Designing a nanobody against a bacterial TfoX N-terminal domain-containing protein

The target is a bacterial TfoX N-terminal domain-containing protein: MGHQDFAAIVLDRLLPLGEVGARAMFGCRGLYCDGTFFGIVQGERLYLKTDPATRPAYERRGMGPFRPNARQTIASFYEVPADVLTRDDELLAWAHAAVAAQRRLKAAGHRRARQSRPGEVDAER

The starting nanobody, numbered sequentially along its chain, is: QVQLVESGGGLVQVGGSLRLSCVVSGSDVDVAFMGWYRQAPGKRREMVADIFTNGRAKYAGSVKGRFTISRDNAKKTSYLQMNNVKPEDTGVYYCRLAGFDSYWGQGTQVTVSS

Every structure and binding outcome here comes from computation, and nothing has been measured.

The first step changes binder Phe33 to Ile in CDR1, where the ring rests against target Asp89 and Leu92. With the starting design as the baseline, this replacement sharply lowers predicted affinity. Ile keeps Asp89 but loses Leu92, and binder Arg96 and Ala98 also let go of Asp89. The shorter, branched side chain probably cannot span the surface that the ring covers.

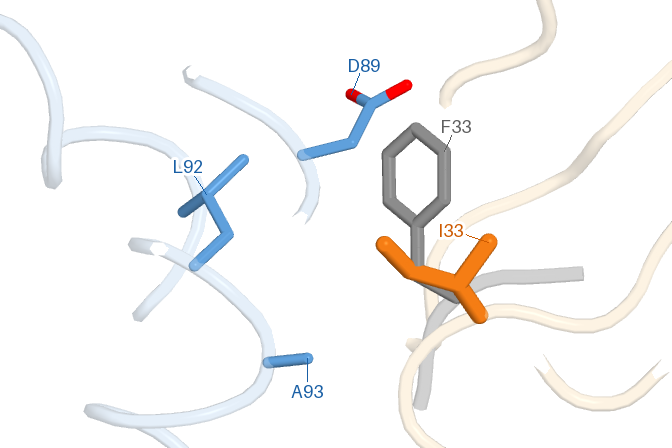
Binder Phe33 to Ile, with the old side chain gray, the new one orange, and target Asp89, Leu92 and Ala93 blue. These views use one predicted model apiece and draw its polar contacts as dashes; some don't hold up in repeat predictions, and the text doesn't count them.

Next is Asp30 to Tyr in CDR1. The Asp hydrogen bonds to target His96 and the backbone of Ala97, and also lies against Ala97. The likely effect is that binding gets much weaker. Tyr keeps these partners, but binder Phe52 loses target Leu17, and binder Asn54 loses its hydrogen bond to target Pro16. Making room for the ring may pull CDR2 out of place.

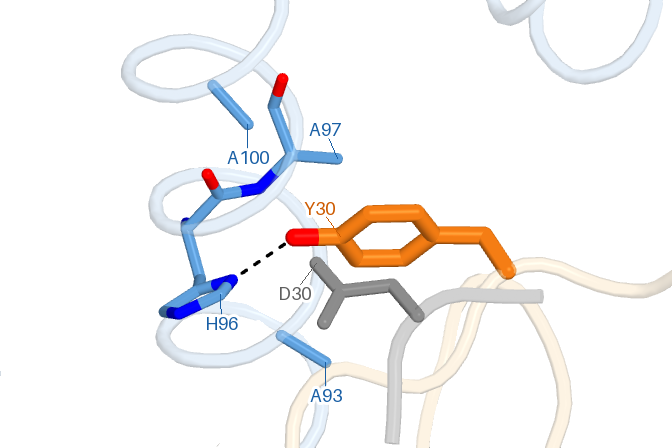
Binder Asp30 to Tyr beside target Ala93, His96, Ala97 and Ala100.

In CDR2, Asn54 to Trp replaces a residue that hydrogen bonds to the backbone of target Pro16. This variant is predicted to perform far worse than the baseline. No reliable binding geometry emerges, so there are no contacts to interpret, although Trp may simply be too bulky here.

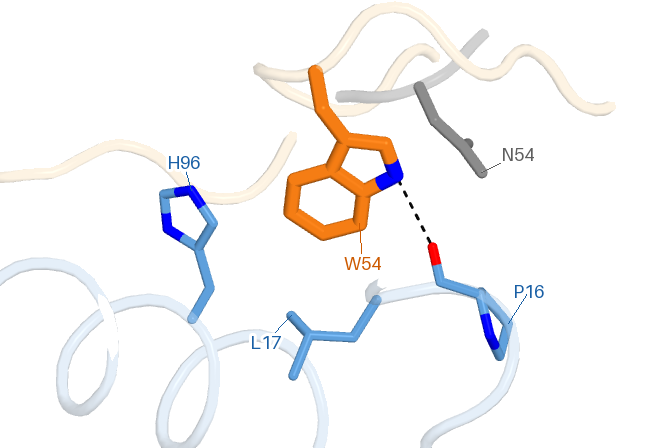
Binder Asn54 to Trp with target Pro16, Leu17 and His96.

In CDR3, Phe100 to Leu replaces a ring lying among target Thr54, Ala57, Tyr58, Trp94 and Ala97. When it is introduced into the baseline, predicted binding improves. Leu keeps these neighbors except Tyr58, and a backbone hydrogen bond to target Arg61 disappears, while binder Ala32 and Phe33 now reach target Ala93. A smaller aliphatic group may fit this largely hydrophobic pocket more comfortably and let CDR1 settle closer. Leu100 is carried forward.

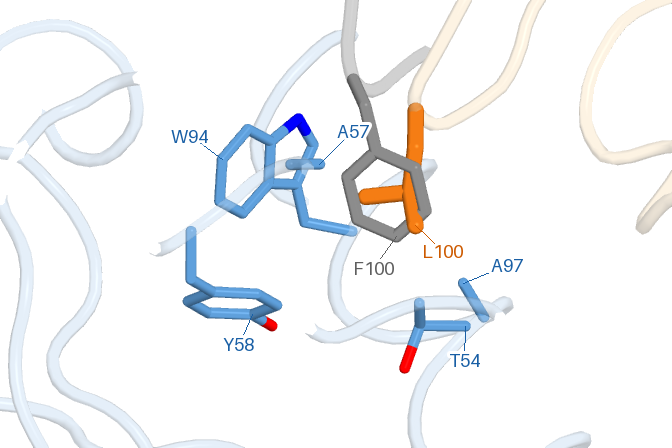
Binder Phe100 to Leu among target Thr54, Ala57, Tyr58, Trp94 and Ala97.

The same exchange in CDR2, Phe52 to Leu, alters a residue touching target Pro16, Leu17 and Leu92. With it, the binder's modelled hold loosens greatly. Leu reaches only Pro16, and the salt bridge from binder Lys58 to target Asp89 is lost. This nonpolar patch seems to need the breadth of a ring.

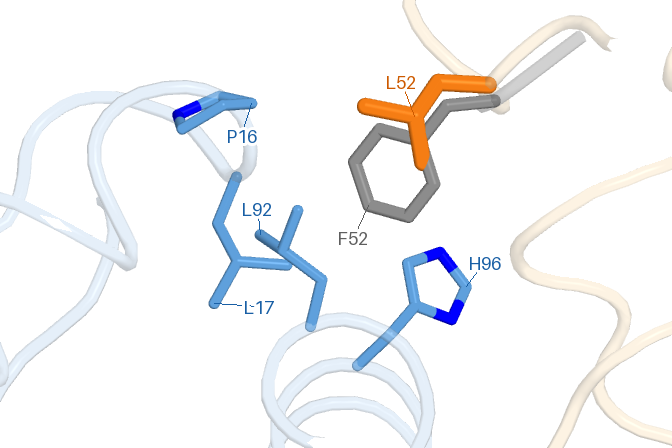
Binder Phe52 to Leu facing target Pro16, Leu17, Leu92 and His96.

Binder Phe52 to Tyr adds a hydroxyl to the ring covering target Pro16, Leu17 and Leu92. As a result, some predicted affinity is lost. Tyr retains Pro16 and Leu92 but not Leu17, and binder Asp30 comes away from target Ala97. The polar tip probably sits awkwardly on this patch and nudges the binder aside.

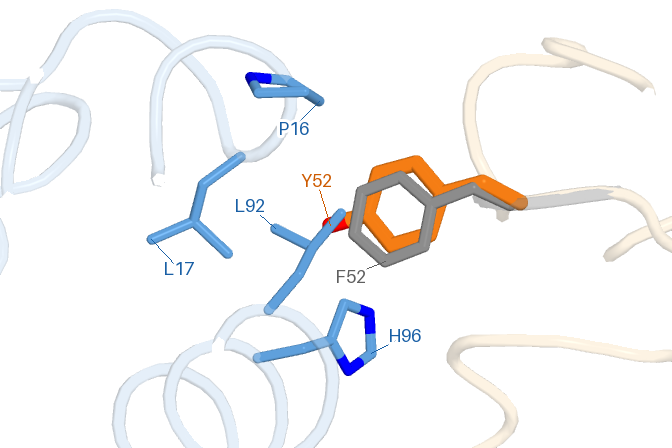
Binder Phe52 to Tyr facing target Pro16, Leu17, Leu92 and His96.

Next door, binder Thr53 to Glu changes a residue resting on target His96. Relative to the baseline, this lowers computed affinity. Glu adds a hydrogen bond to His96, and binder Arg96 forms salt bridges with target Asp89 and Glu90. However, binder Asp30 loses target Ala97 and binder Ala32 loses target Ala93. The new polar pairs, which must compete with water, apparently do not repay the poorer fit of CDR1.

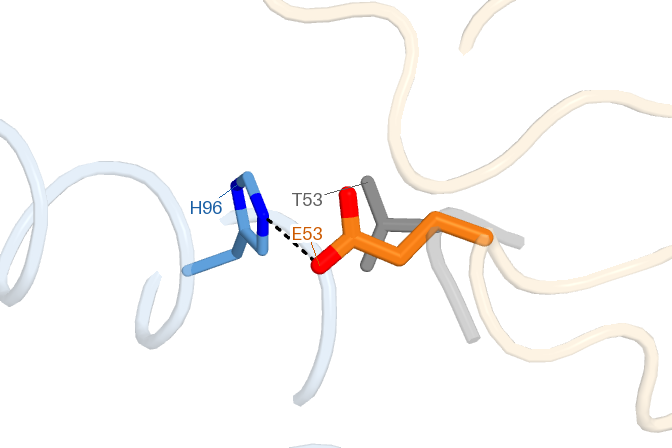
Binder Thr53 to Glu next to target His96.

Binder Leu100 to Pro returns to the pocket formed by target Thr54, Ala57, Trp94 and Ala97. The expected effect is weaker binding. Pro touches only Trp94 and Ala97, and binder Ala32, Phe33 and Thr53 lose contacts along the same target helix. Its compact ring likely underfills the pocket and may also constrain the CDR3 backbone.

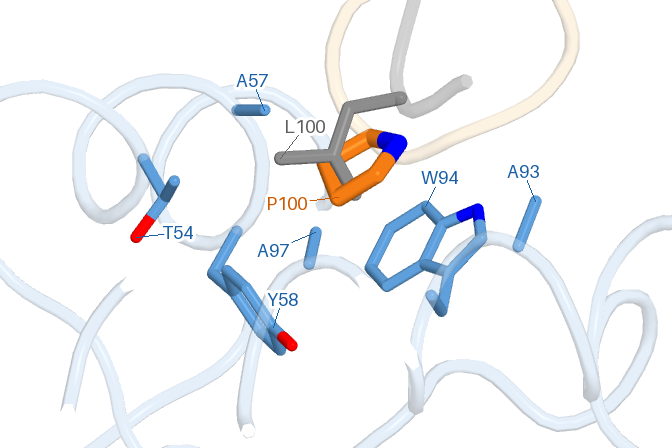
Binder Leu100 to Pro among target Thr54, Ala57, Tyr58, Ala93, Trp94 and Ala97.

In CDR1, Val31 to Ile lengthens a side chain that only grazes target His96. In the predictions, this variant performs on par with the baseline. Ile makes the same glancing contact, so the extra carbon seems to offer the target nothing. Val31 stays.

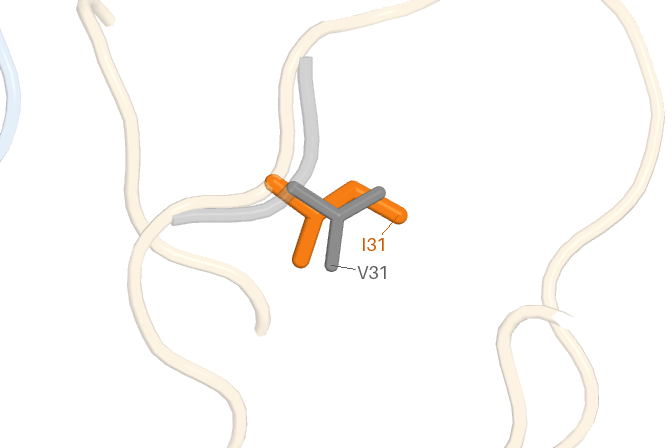
Binder Val31 to Ile, with no target residue near enough to draw.

Binder Leu100 to Ile moves the branch point of the side chain held by target Thr54, Ala57, Trp94 and Ala97. When it is introduced, modelled binding is essentially unchanged. Ile touches the same residues, which suggests that size and hydrophobicity matter more here than exact branching. The baseline keeps Leu.

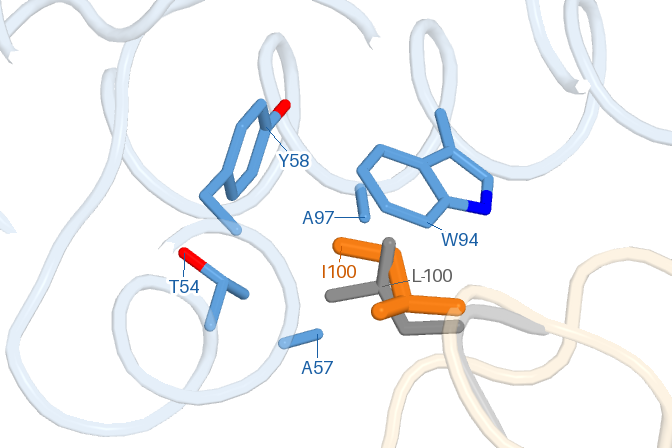
Binder Leu100 to Ile among target Thr54, Ala57, Tyr58, Trp94 and Ala97.

Binder Asn54 to Phe replaces an amide that leans on target Pro16 and hydrogen bonds to its backbone. With this replacement, the predicted hold on the target loosens. Phe leaves Pro16 for Leu17, while binder Thr53 gains a hydrogen bond to target His96. Together with the Trp result, this suggests that large aromatics fit poorly beside this stretch of target backbone.

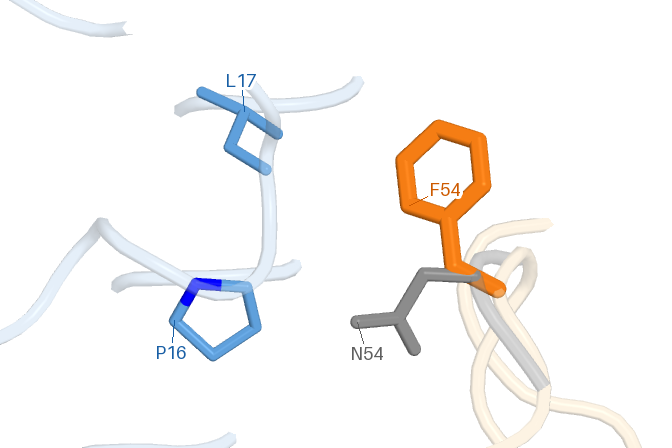
Binder Asn54 to Phe near target Pro16 and Leu17.

In CDR3, Asp101 to Trp replaces the salt-bridge partner of target Arg60. Predicted affinity is neither gained nor lost as a result. Trp lies across target Pro56, Ala57 and Arg60, and binder Tyr37 and Lys58 pick up polar contacts, but CDR1 loses packing against target Ala93 and Ala97. The gains and losses plausibly cancel, and Asp101 stays.

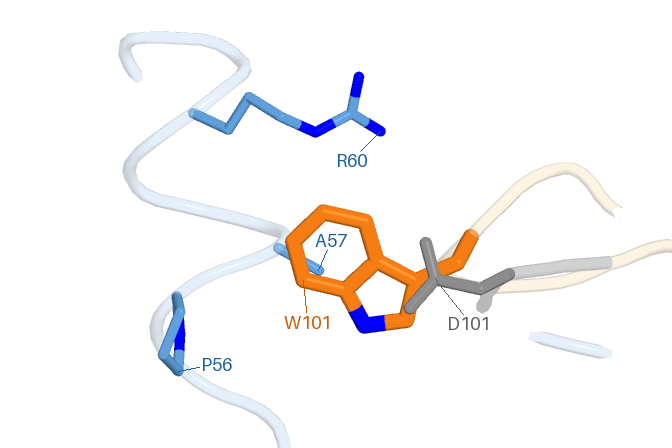
Binder Asp101 to Trp beside target Pro56, Ala57 and Arg60.

Also in CDR3, Ala98 to Leu enlarges a residue that has no consistent target contact in the current design. Against the baseline, this raises predicted affinity. Leu reaches target Asp89, although binder Phe33 slips off target Ala93. The longer side chain probably fills a gap, since even a charged residue such as Asp offers carbon atoms to rest against. Leu98 joins Leu100 in the baseline.

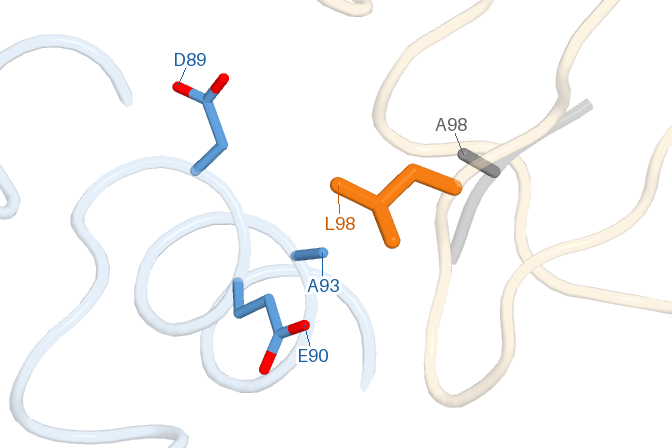
Binder Ala98 to Leu near target Asp89, Glu90 and Ala93.

Binder Leu100 to Ser puts a small polar group where Leu meets target Thr54, Ala57, Trp94 and Ala97. The likely effect is that binding becomes far weaker. Only the Trp94 contact survives. Ser presumably leaves much of the pocket empty and brings a hydroxyl into mostly nonpolar surroundings.

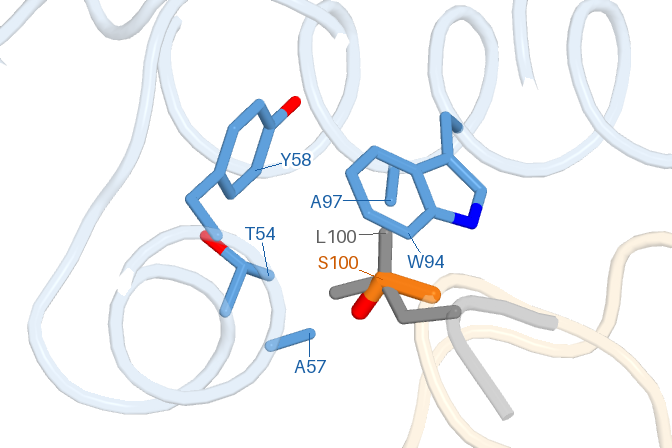
Binder Leu100 to Ser among target Thr54, Ala57, Tyr58, Trp94 and Ala97.

Binder Leu100 to Pro is then tried in that same pocket with Leu98 present. This variant is computed to perform far worse than the baseline. Pro touches target Tyr58, Trp94 and Ala97 but again misses Thr54 and Ala57, and binder Ala32, Thr53 and Asn54 lose contacts. Leu98 apparently cannot make up for a poorly filled pocket.

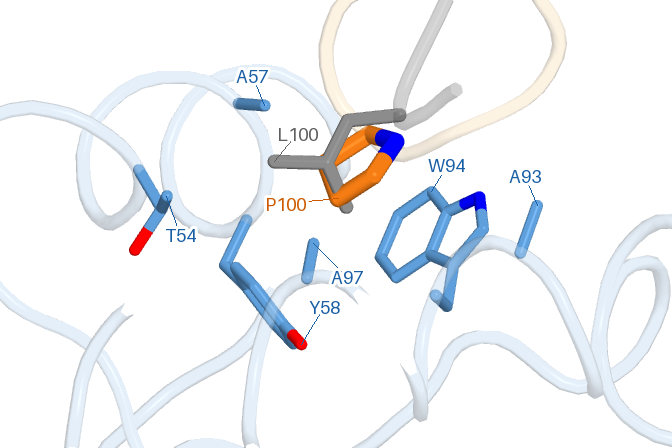
Binder Leu100 to Pro with target Thr54, Ala57, Tyr58, Ala93, Trp94 and Ala97.

Binder Asn54 to Ser shortens the side chain bonded to the backbone of target Pro16. With it, the modelled hold is about the same. Ser only brushes Pro16, so the hydrogen bond looks dispensable, and bulk becomes the likelier explanation for the Phe and Trp results. Asn54 is retained.

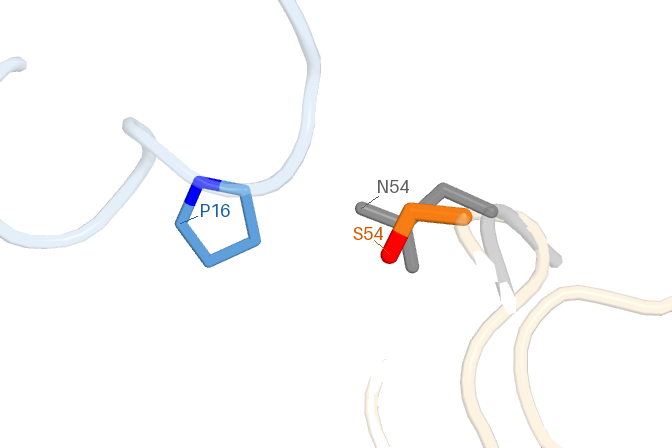
Binder Asn54 to Ser next to target Pro16.

Binder Val31 to Thr swaps a methyl for a hydroxyl on the residue that skims target His96. As a result, a great deal of predicted affinity is lost. The binder shifts on the target, with Thr meeting target Ala100 and binder Asp30 losing its grip on target His96 and Ala97. Since Ile is tolerated, a hydrophobic residue here may support the shape of CDR1, though the contacts alone do not establish that.

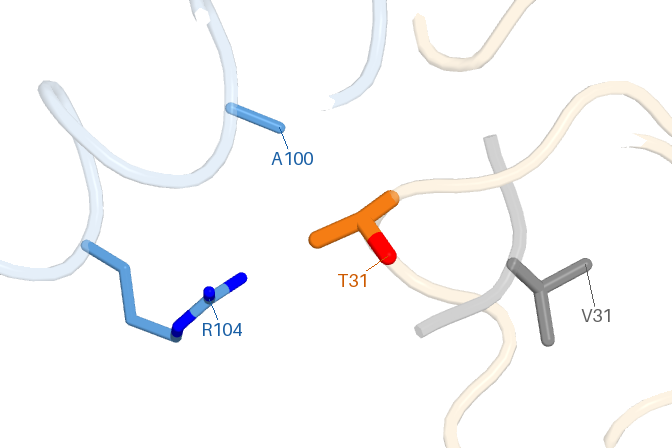
Binder Val31 to Thr, with the old binder laid onto the new pose, near target Ala100 and Arg104.

Binder Phe52 to Met puts a flexible chain in place of the ring on target Pro16, Leu17 and Leu92. When it is introduced, predicted binding weakens. Met holds only Pro16, though binder Leu98 gains target Ala93. As with Leu at this position, hydrophobicity alone seems insufficient to cover the patch.

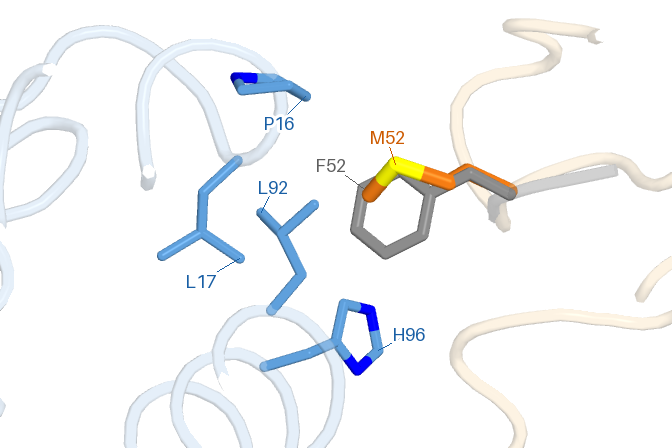
Binder Phe52 to Met facing target Pro16, Leu17, Leu92 and His96.

The best design overall carries Ala98 to Leu and Phe100 to Leu. It has a confidently modelled interface and is predicted to bind far better than the starting nanobody. Its sequence is: QVQLVESGGGLVQVGGSLRLSCVVSGSDVDVAFMGWYRQAPGKRREMVADIFTNGRAKYAGSVKGRFTISRDNAKKTSYLQMNNVKPEDTGVYYCRLLGLDSYWGQGTQVTVSS

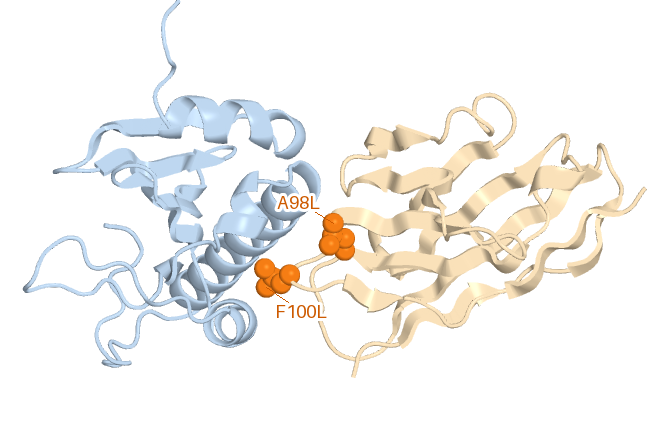
The final complex, with the target pale blue, the binder pale orange, and the replaced side chains Leu98 and Leu100 as orange spheres.

Against this target, the predictions favor well-fitted nonpolar side chains around the helix running from target Asp89 to Ala100. Binder position 100 does best with Leu or Ile in the pocket of target Thr54, Ala57, Trp94 and Ala97, ahead of Phe, Pro or Ser. Binder position 98 prefers Leu to Ala, probably for its reach to target Asp89. Broad rings are favored elsewhere, with binder Phe52 spanning target Pro16, Leu17 and Leu92, and binder Phe33 covering target Asp89 and Leu92.

Around this core, the predictions favor keeping binder Asp30 and Thr53 against target His96. On the binder they also accept Val or Ile at 31, a small polar Asn or Ser at 54, and either Asp or Trp at 101, opposite target Arg60. They argue against aromatics at 54, Tyr at 30, Thr at 31, and new polar contacts that come at the cost of the close fit of CDR1 along the target helix.